Target, large ribosomal subunit protein uL24c: MKMKKTNIKMHVKRGETVQIISGREKGKIGKIIKVLPKSSQVIIDNLNIATKHLKAQKEGDSGQIIRIEKPIHSSNVIQYKLDSNTSIKDRV

Starting minibinder, 86 residues: SIYDEFDELVDEGLDRIIDRYGADKVSDEDRRELKQFVKDQMREVIRDEKREREKAGLNPDDEDEYMDDLLATLYFIFYKFKRILQ

This is the structural model for those sequences.
Amino acid sequence: MKMKKTNIKMHVKRGETVQIISGREKGKIGKIIKVLPKSSQVIIDNLNIATKHLKAQKEGDSGQIIRIEKPIHSSNVIQYKLDSNTSIKDRV
Amino acid sequence: SIYDEFDELVDEGLDRIIDRYGADKVSDEDRRELKQFVKDQMREVIRDEKREREKAGLNPDDEDEYMDDLLATLYFIFYKFKRILQ
């Protein structure tokens, strides 16, 4: 595969599966849904969630839960290899 | 300030989304609490970005350098909230 110019700023891209390598989410695997290249951050589906419970307005109501993915710095993720049949192994 | 600027963007953006997609689903109290929640998240994102830039030896107040990514983060939050409403 040819490199696009020699200046690749991010080691990951949208749609790639990555593993978190530090922090509370360490070891978890997810798919990148957004790349923020100027800040070197990514947003990973269903990981690094901020949650807000909105209280019930009336007696008997259950309230609402709002969940959003927060950015993660790309230095804290690595590509996760999904295809064990490739000639390239994780022991490079 | 960049914090006040994003607070205004949150207020305007959430009002637009709720008025269009969720006026019958989101109470006035929920609206106020959702606004505060999103403001708090964006303030945290901005503070973290400034800290990362200081760590890297960059000027944290050179906000034009990362404004596009802050906006992208906010618009991602708006997108997720729209999906929750419809």
């Amino acid at each position: 595969m040819k490199m696009k110019k020699t200046n690749i700023k991010m080691h990951v891209k949208r749609g790639e599966t990555v593993q978190i390598i530090s922090g509370r989410e360490k070891g978890k695997i997810g798919k990148i849904i957004k790349v923020l290249p100027k800040s070197s951050q990514v947003i990973i589906d269903n990981l690094n969630i901020a949650t807000k419970h909105l209280k019930a307005q009336k007696e008997g109501d259950s309230g609402q839960i709002i969940r959003i993915e927060k950015p993660i710095h790309s230095s804290n993720v690595i590509q996760y290899k999904l295809d064990s049949n490739t000639s390239i192994k994780d022991r490079v | 300030s960049i914090y006040d600027e994003f607070d205004e963007l949150v207020d305007e953006g959430l009002d637009r989304i709720i008025d269009r997609y969720g006026a019958d689903k989101v109470s006035d109290e929920d609206r106020r609490e959702l606004k505060q929640f999103v403001k708090d998240q964006m303030r945290e994102v901005i503070r973290d970005e400034k800290r990362e830039r200081e760590k890297a030896g960059l000027n944290p107040d050179d906000e034009d350098e990362y404004m596009d990514d802050l906006l992208a983060t906010l618009y991602f939050i708006f997108y997720k909230f729209k999906r929750i409403l419809q």

The site was mostly β-strand surface, with target A50, L54, I66 and I68 facing the binder's second helix. The third helix shared target I66 and I68, and also reached target I33, I43 and a short helix carrying K38 and S39. Residues below belong to the binder unless marked as the target's. All structures and binding effects were computed, and none was checked by experiment.

The first variant, F37L, changed a second-helix ring that lay against target A50, T51, K52 and I68. Computed binding went down sharply, and the binder could no longer be placed reliably. Leucine kept the hydrophobic character but probably lacked the broad face needed to span those residues.

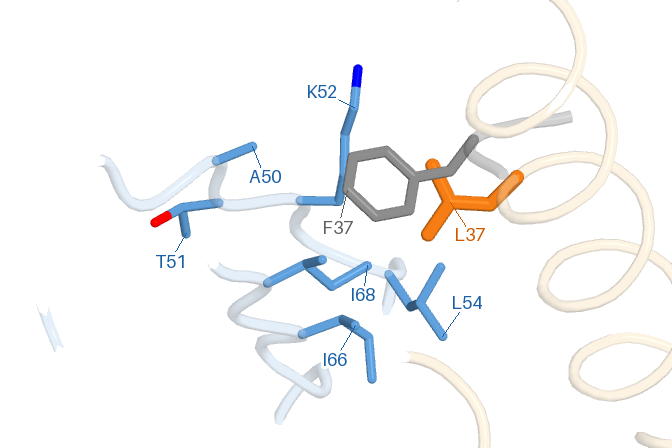
F37L beside target A50, T51, K52 and I68, with the old side chain in gray, the new one in orange and target residues in blue. The close-ups each come from a single predicted structure, whose polar contacts are dashed; the text follows the consensus of the predictions, so the two can differ.

F76L made the same substitution in the third helix, where F76 touched target I33, I43 and E69. It was predicted to be harmless, with no real gain, and was not kept. Leucine lost target E69 but still met both isoleucines, which may have been the contacts that mattered.

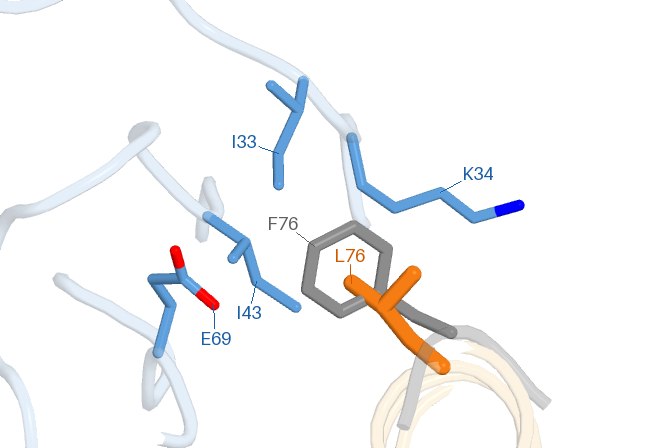
F76L near target I33, I43 and E69.

D69P replaced a third-helix aspartate that sat against target L36, K38 and S39, hydrogen bonding to the backbone of the latter two and to the serine side chain. The mutation was predicted to be harmful, and left the binding geometry uncertain. Proline could not supply the carboxylate's hydrogen bonds and may also have distorted the helix.

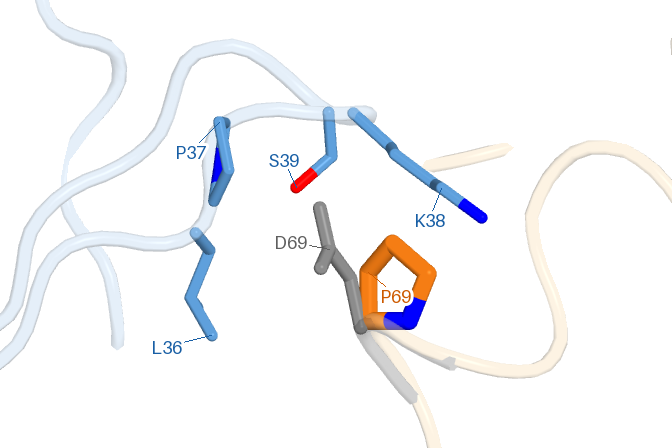
D69P overlaid on the parent's pose, with target L36, K38 and S39.

E29G, E44P and K80G came together. E29 had no stable partner on the target, while E44 in the second helix and K80 in the third formed salt bridges with target K70 and E69, respectively. Computed binding stayed about level, and the parent sequence was retained. Both bridges disappeared, but V38 met target I68, Q41 hydrogen bonded to target K70, and I84 reached target Q64. Either the bridges were worth little or the new contacts compensated.

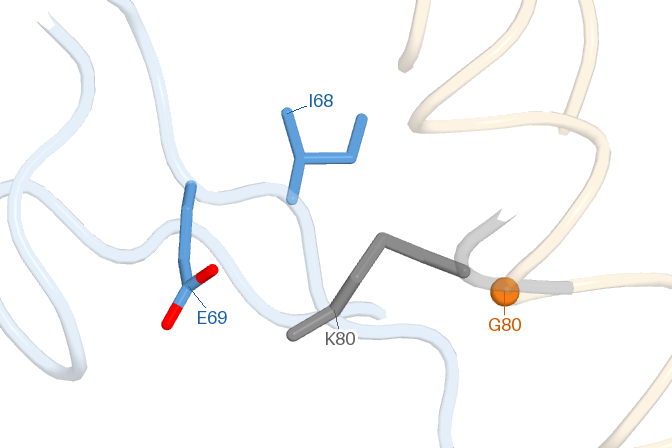
K80G beside target I68 and E69.

F81I changed a third-helix residue resting on target I66. Computed binding went up substantially, and this became the parent sequence. Isoleucine kept the same partner, while L34 gained a contact with target L54. A more compact side chain may have let both helices settle better against the strands.

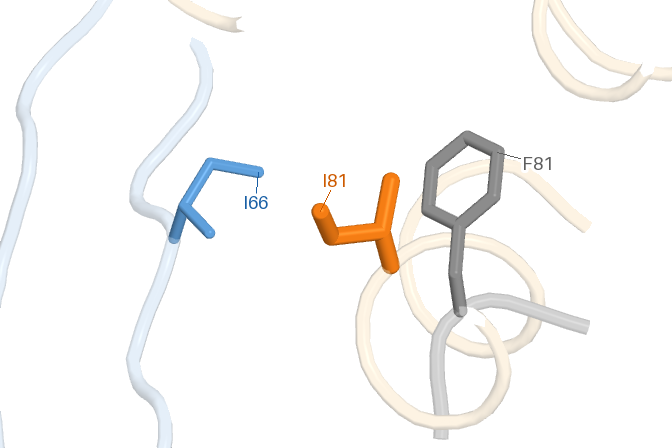
F81I next to target I66.

On that parent, F37L was combined with K80E and I84Y, altering the ring over target A50, T51, K52 and I68, the bridge to target E69, and a third-helix contact with target I66. The set was predicted to be very harmful, and gave no dependable complex. The earlier F37L result suggested a sufficient cause, though placing glutamate opposite target E69 could have added repulsion.

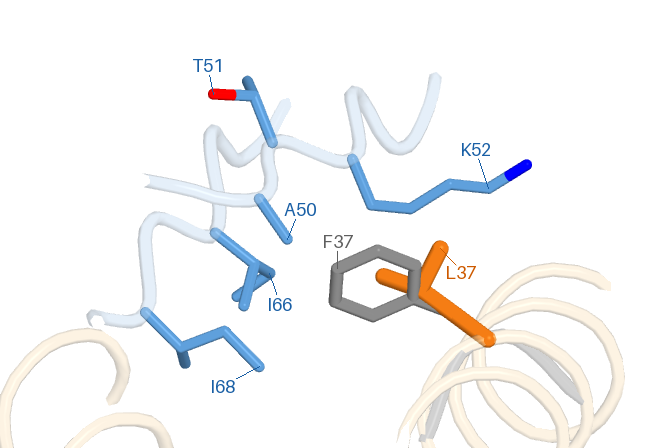
F37L superimposed on the parent's pose, near target A50, T51, K52 and I68.

E33D shortened a second-helix side chain that only grazed target K52. Computed binding was essentially unchanged, so E33 stayed. Aspartate made the same marginal contact with the same charge, which probably explained the tolerance.

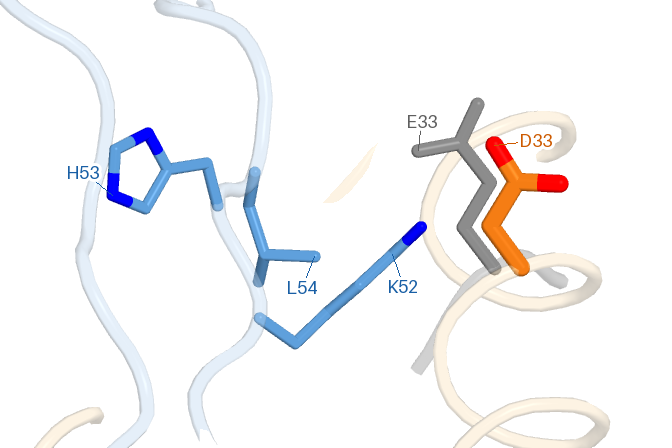
E33D near target K52, H53 and L54.

Another variant carried L34M, E44M and D69E. L34 had touched target L54 and I66, E44 had paired with target K70, and D69 had hydrogen bonded to target K38 and S39. Computed binding went down a long way. M34 kept both partners, M44 only brushed the lysine, and the binder's E69 kept the backbone bond to target K38 but lost the bonds to target S39. Since E44 had been replaced before without a net cost, the longer acid was a plausible culprit, although it was not tested alone.

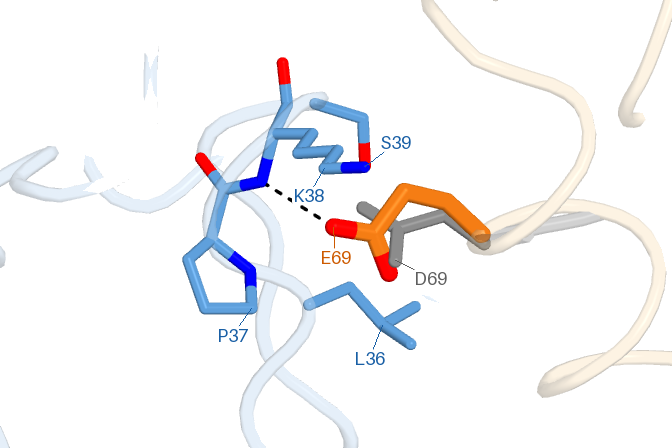
D69E with target L36, P37, K38 and S39.

D30V, F37Y and I84K changed the residues lying on target L54, the target patch around A50, and target I66, respectively. Together they were predicted to be strongly harmful, and no trustworthy arrangement emerged. Burying a tyrosine hydroxyl or bringing a charge to target I66 could have been costly, but the effects could not be separated.

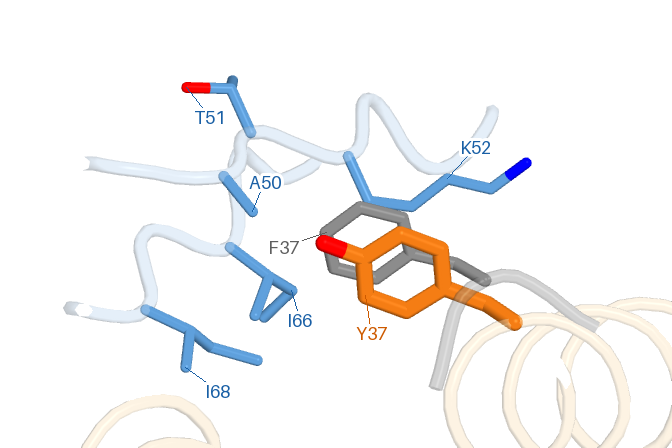
F37Y beside target A50, T51, K52 and I68.

I81V trimmed one carbon from a side chain contacting target I66. It was predicted to be harmless but was not adopted. Valine only skimmed that isoleucine, and L34 lost its contact with it. The position seemed to suit small β-branched residues, though the contacts did not explain why looser packing cost so little.

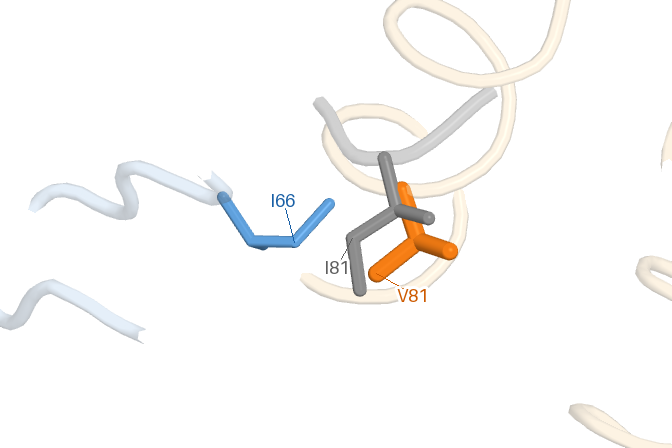
I81V next to target I66.

F37E, Q41F and I81Y altered two second-helix neighbors of target A50 and a third-helix partner of target I66. Computed binding went down steeply, with no reliable placement of the binder. Glutamate probably suited the ring's largely nonpolar patch poorly, and tyrosine restored aromatic bulk at 81, where isoleucine had outperformed phenylalanine. The share due to Q41F was unknown.

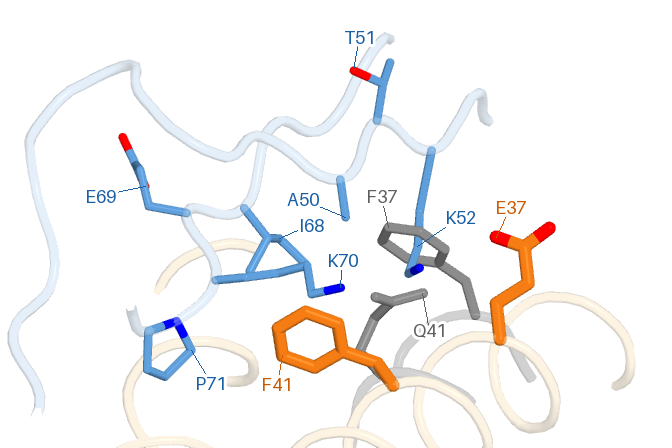
F37E and Q41F with target A50, K52, I68 and K70.

F37Q, D68Y and D69R replaced the same ring, a salt bridge to target K38, and the hydrogen-bonding partner of target K38 and S39. This combination was predicted to be highly harmful, and its docking was unresolved. Besides the loss of the ring, arginine likely put a positive charge near the target lysine, where an acceptor for backbone hydrogen bonds had been.

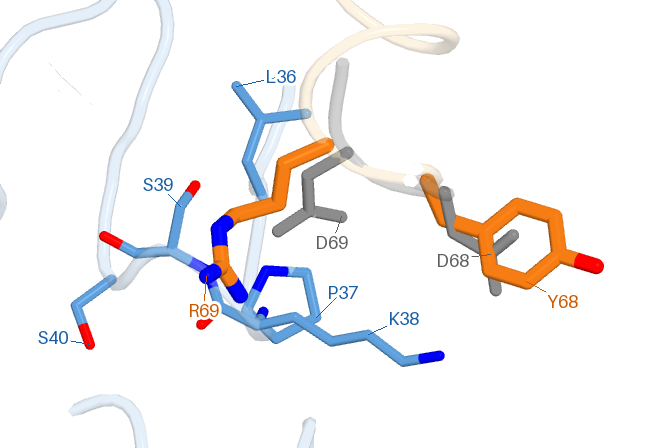
D68Y and D69R laid over the parent's pose, with target L36, K38 and S39.

I77L exchanged a third-helix residue on target I68 for its isomer. Computed binding went down markedly. Leucine still touched target I68, so the contacts offered no explanation. Moving the branch point may have spoiled a close fit, either at the interface or between the binder's helices.

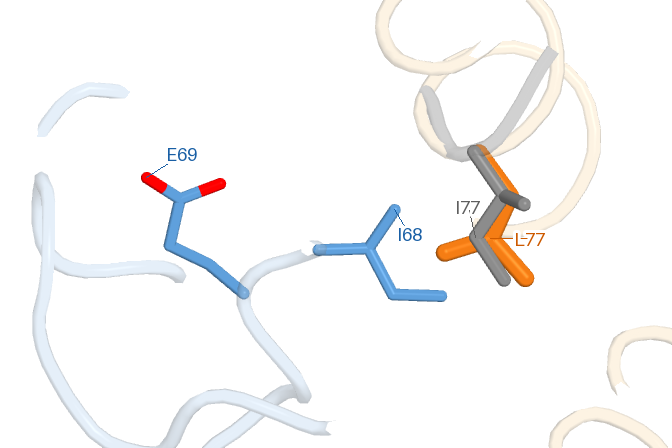
I77L beside target I68 and E69.

I84V shortened a residue near the end of the third helix that leaned on target I66. It was predicted to be helpful and joined F81I in the parent sequence. Valine touched both target Q64 and I66, while L34 lost contact with the latter. The smaller side chain perhaps let the helix end sit closer to the strand.

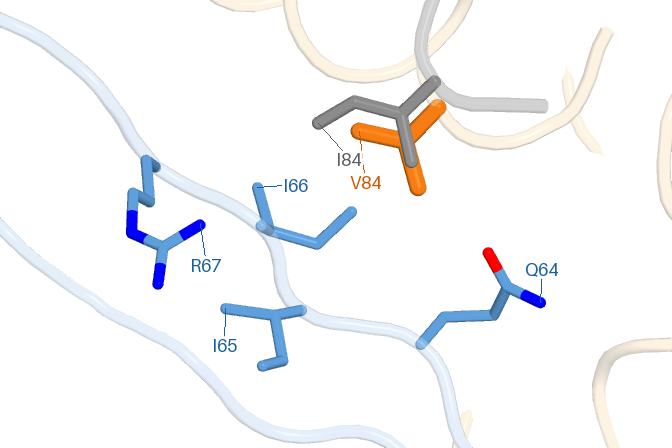
I84V with target Q64, I65, I66 and R67.

K25I and E65W were then combined with I77L. K25, in a loop, had lightly touched target K55 and Q57, E65 in the third helix had grazed target K38, and I77 had rested on target I68. The variant was predicted to be very harmful. I25 made a backbone hydrogen bond to target Q57, W65 spread over target K5, I8 and K38, and L77 kept its partner. However, E44 lost its bridge and I81 left target I66. The added peripheral contacts apparently could not offset I77L, which had been damaging alone.

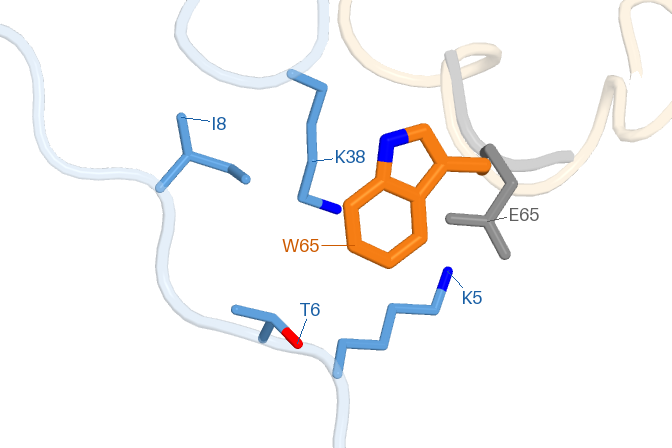
E65W near target K5, I8 and K38.

D68E lengthened the third-helix acid paired with target K38. Computed binding hardly moved, and D68 was retained. The salt bridge faded to a slight contact, while Q41 gained a hydrogen bond to target K70, suggesting that this bridge was modest in value or readily compensated.

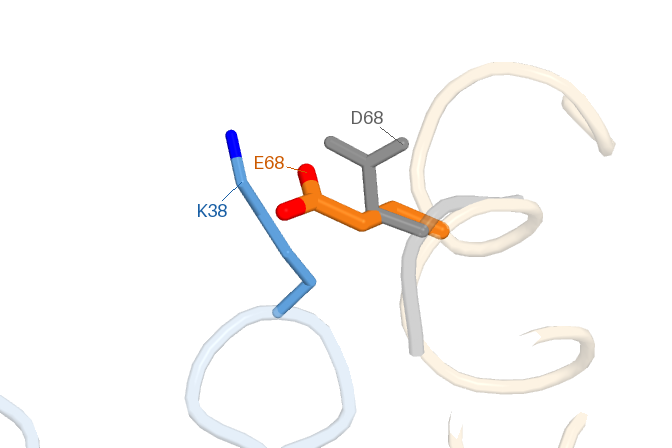
D68E next to target K38.

E8R, Q41I and E49V were made together. E8, in the first helix, had no lasting target contact. In the second helix, Q41 just reached target A50 and K70, and E49 lay against target S39. Computed binding went up, and all three were kept. R8 remained without a target partner, I41 packed against target A50, I68 and K70, and V49 stayed on target S39. That serine gained a contact from Y66 and lost its side-chain hydrogen bond with D69. Better hydrophobic packing at 41 was a plausible reason, but no variant isolated it.

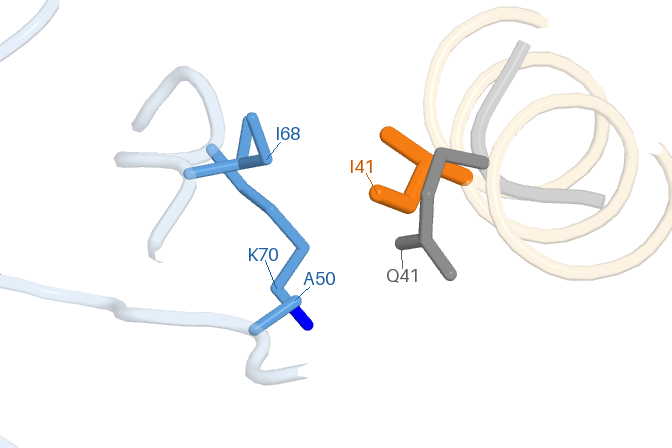
Q41I with target A50, I68 and K70.

The best design overall carried E8R, Q41I, E49V, F81I and I84V, with a confidently modeled interface and far better predicted binding than the start: SIYDEFDRLVDEGLDRIIDRYGADKVSDEDRRELKQFVKDIMREVIRDVKREREKAGLNPDDEDEYMDDLLATLYFIFYKIKRVLQ

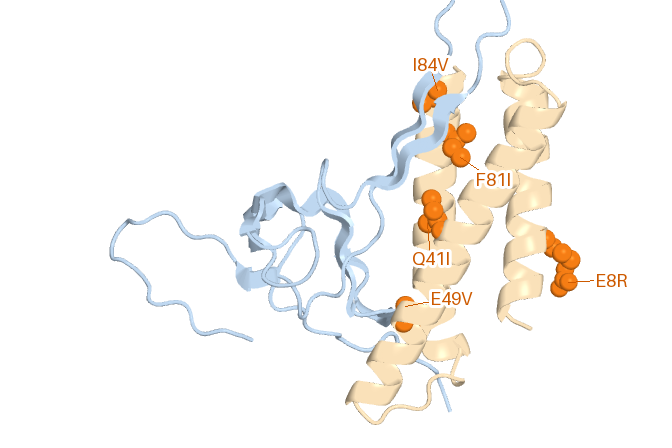
The final complex, with the target in pale blue, the binder in pale orange and side chains that differ from the start as orange spheres.

For this target, the predictions favored closely fitted hydrophobic side chains over target A50, I66 and I68. That meant phenylalanine at binder position 37, isoleucine at 77, isoleucine or valine at 81 and valine at 84, with isoleucine at 41 supported only as part of a group. They also favored aspartate at 69, hydrogen bonding to the backbone of target K38 and S39. Position 76 accepted leucine, and the salt bridges from 44, 68 and 80 appeared more negotiable. The models argued against replacing F37 or D69, putting leucine at 77 or an aromatic ring at 81, and relying on extra contacts at the rim to rescue a poor fit in the center.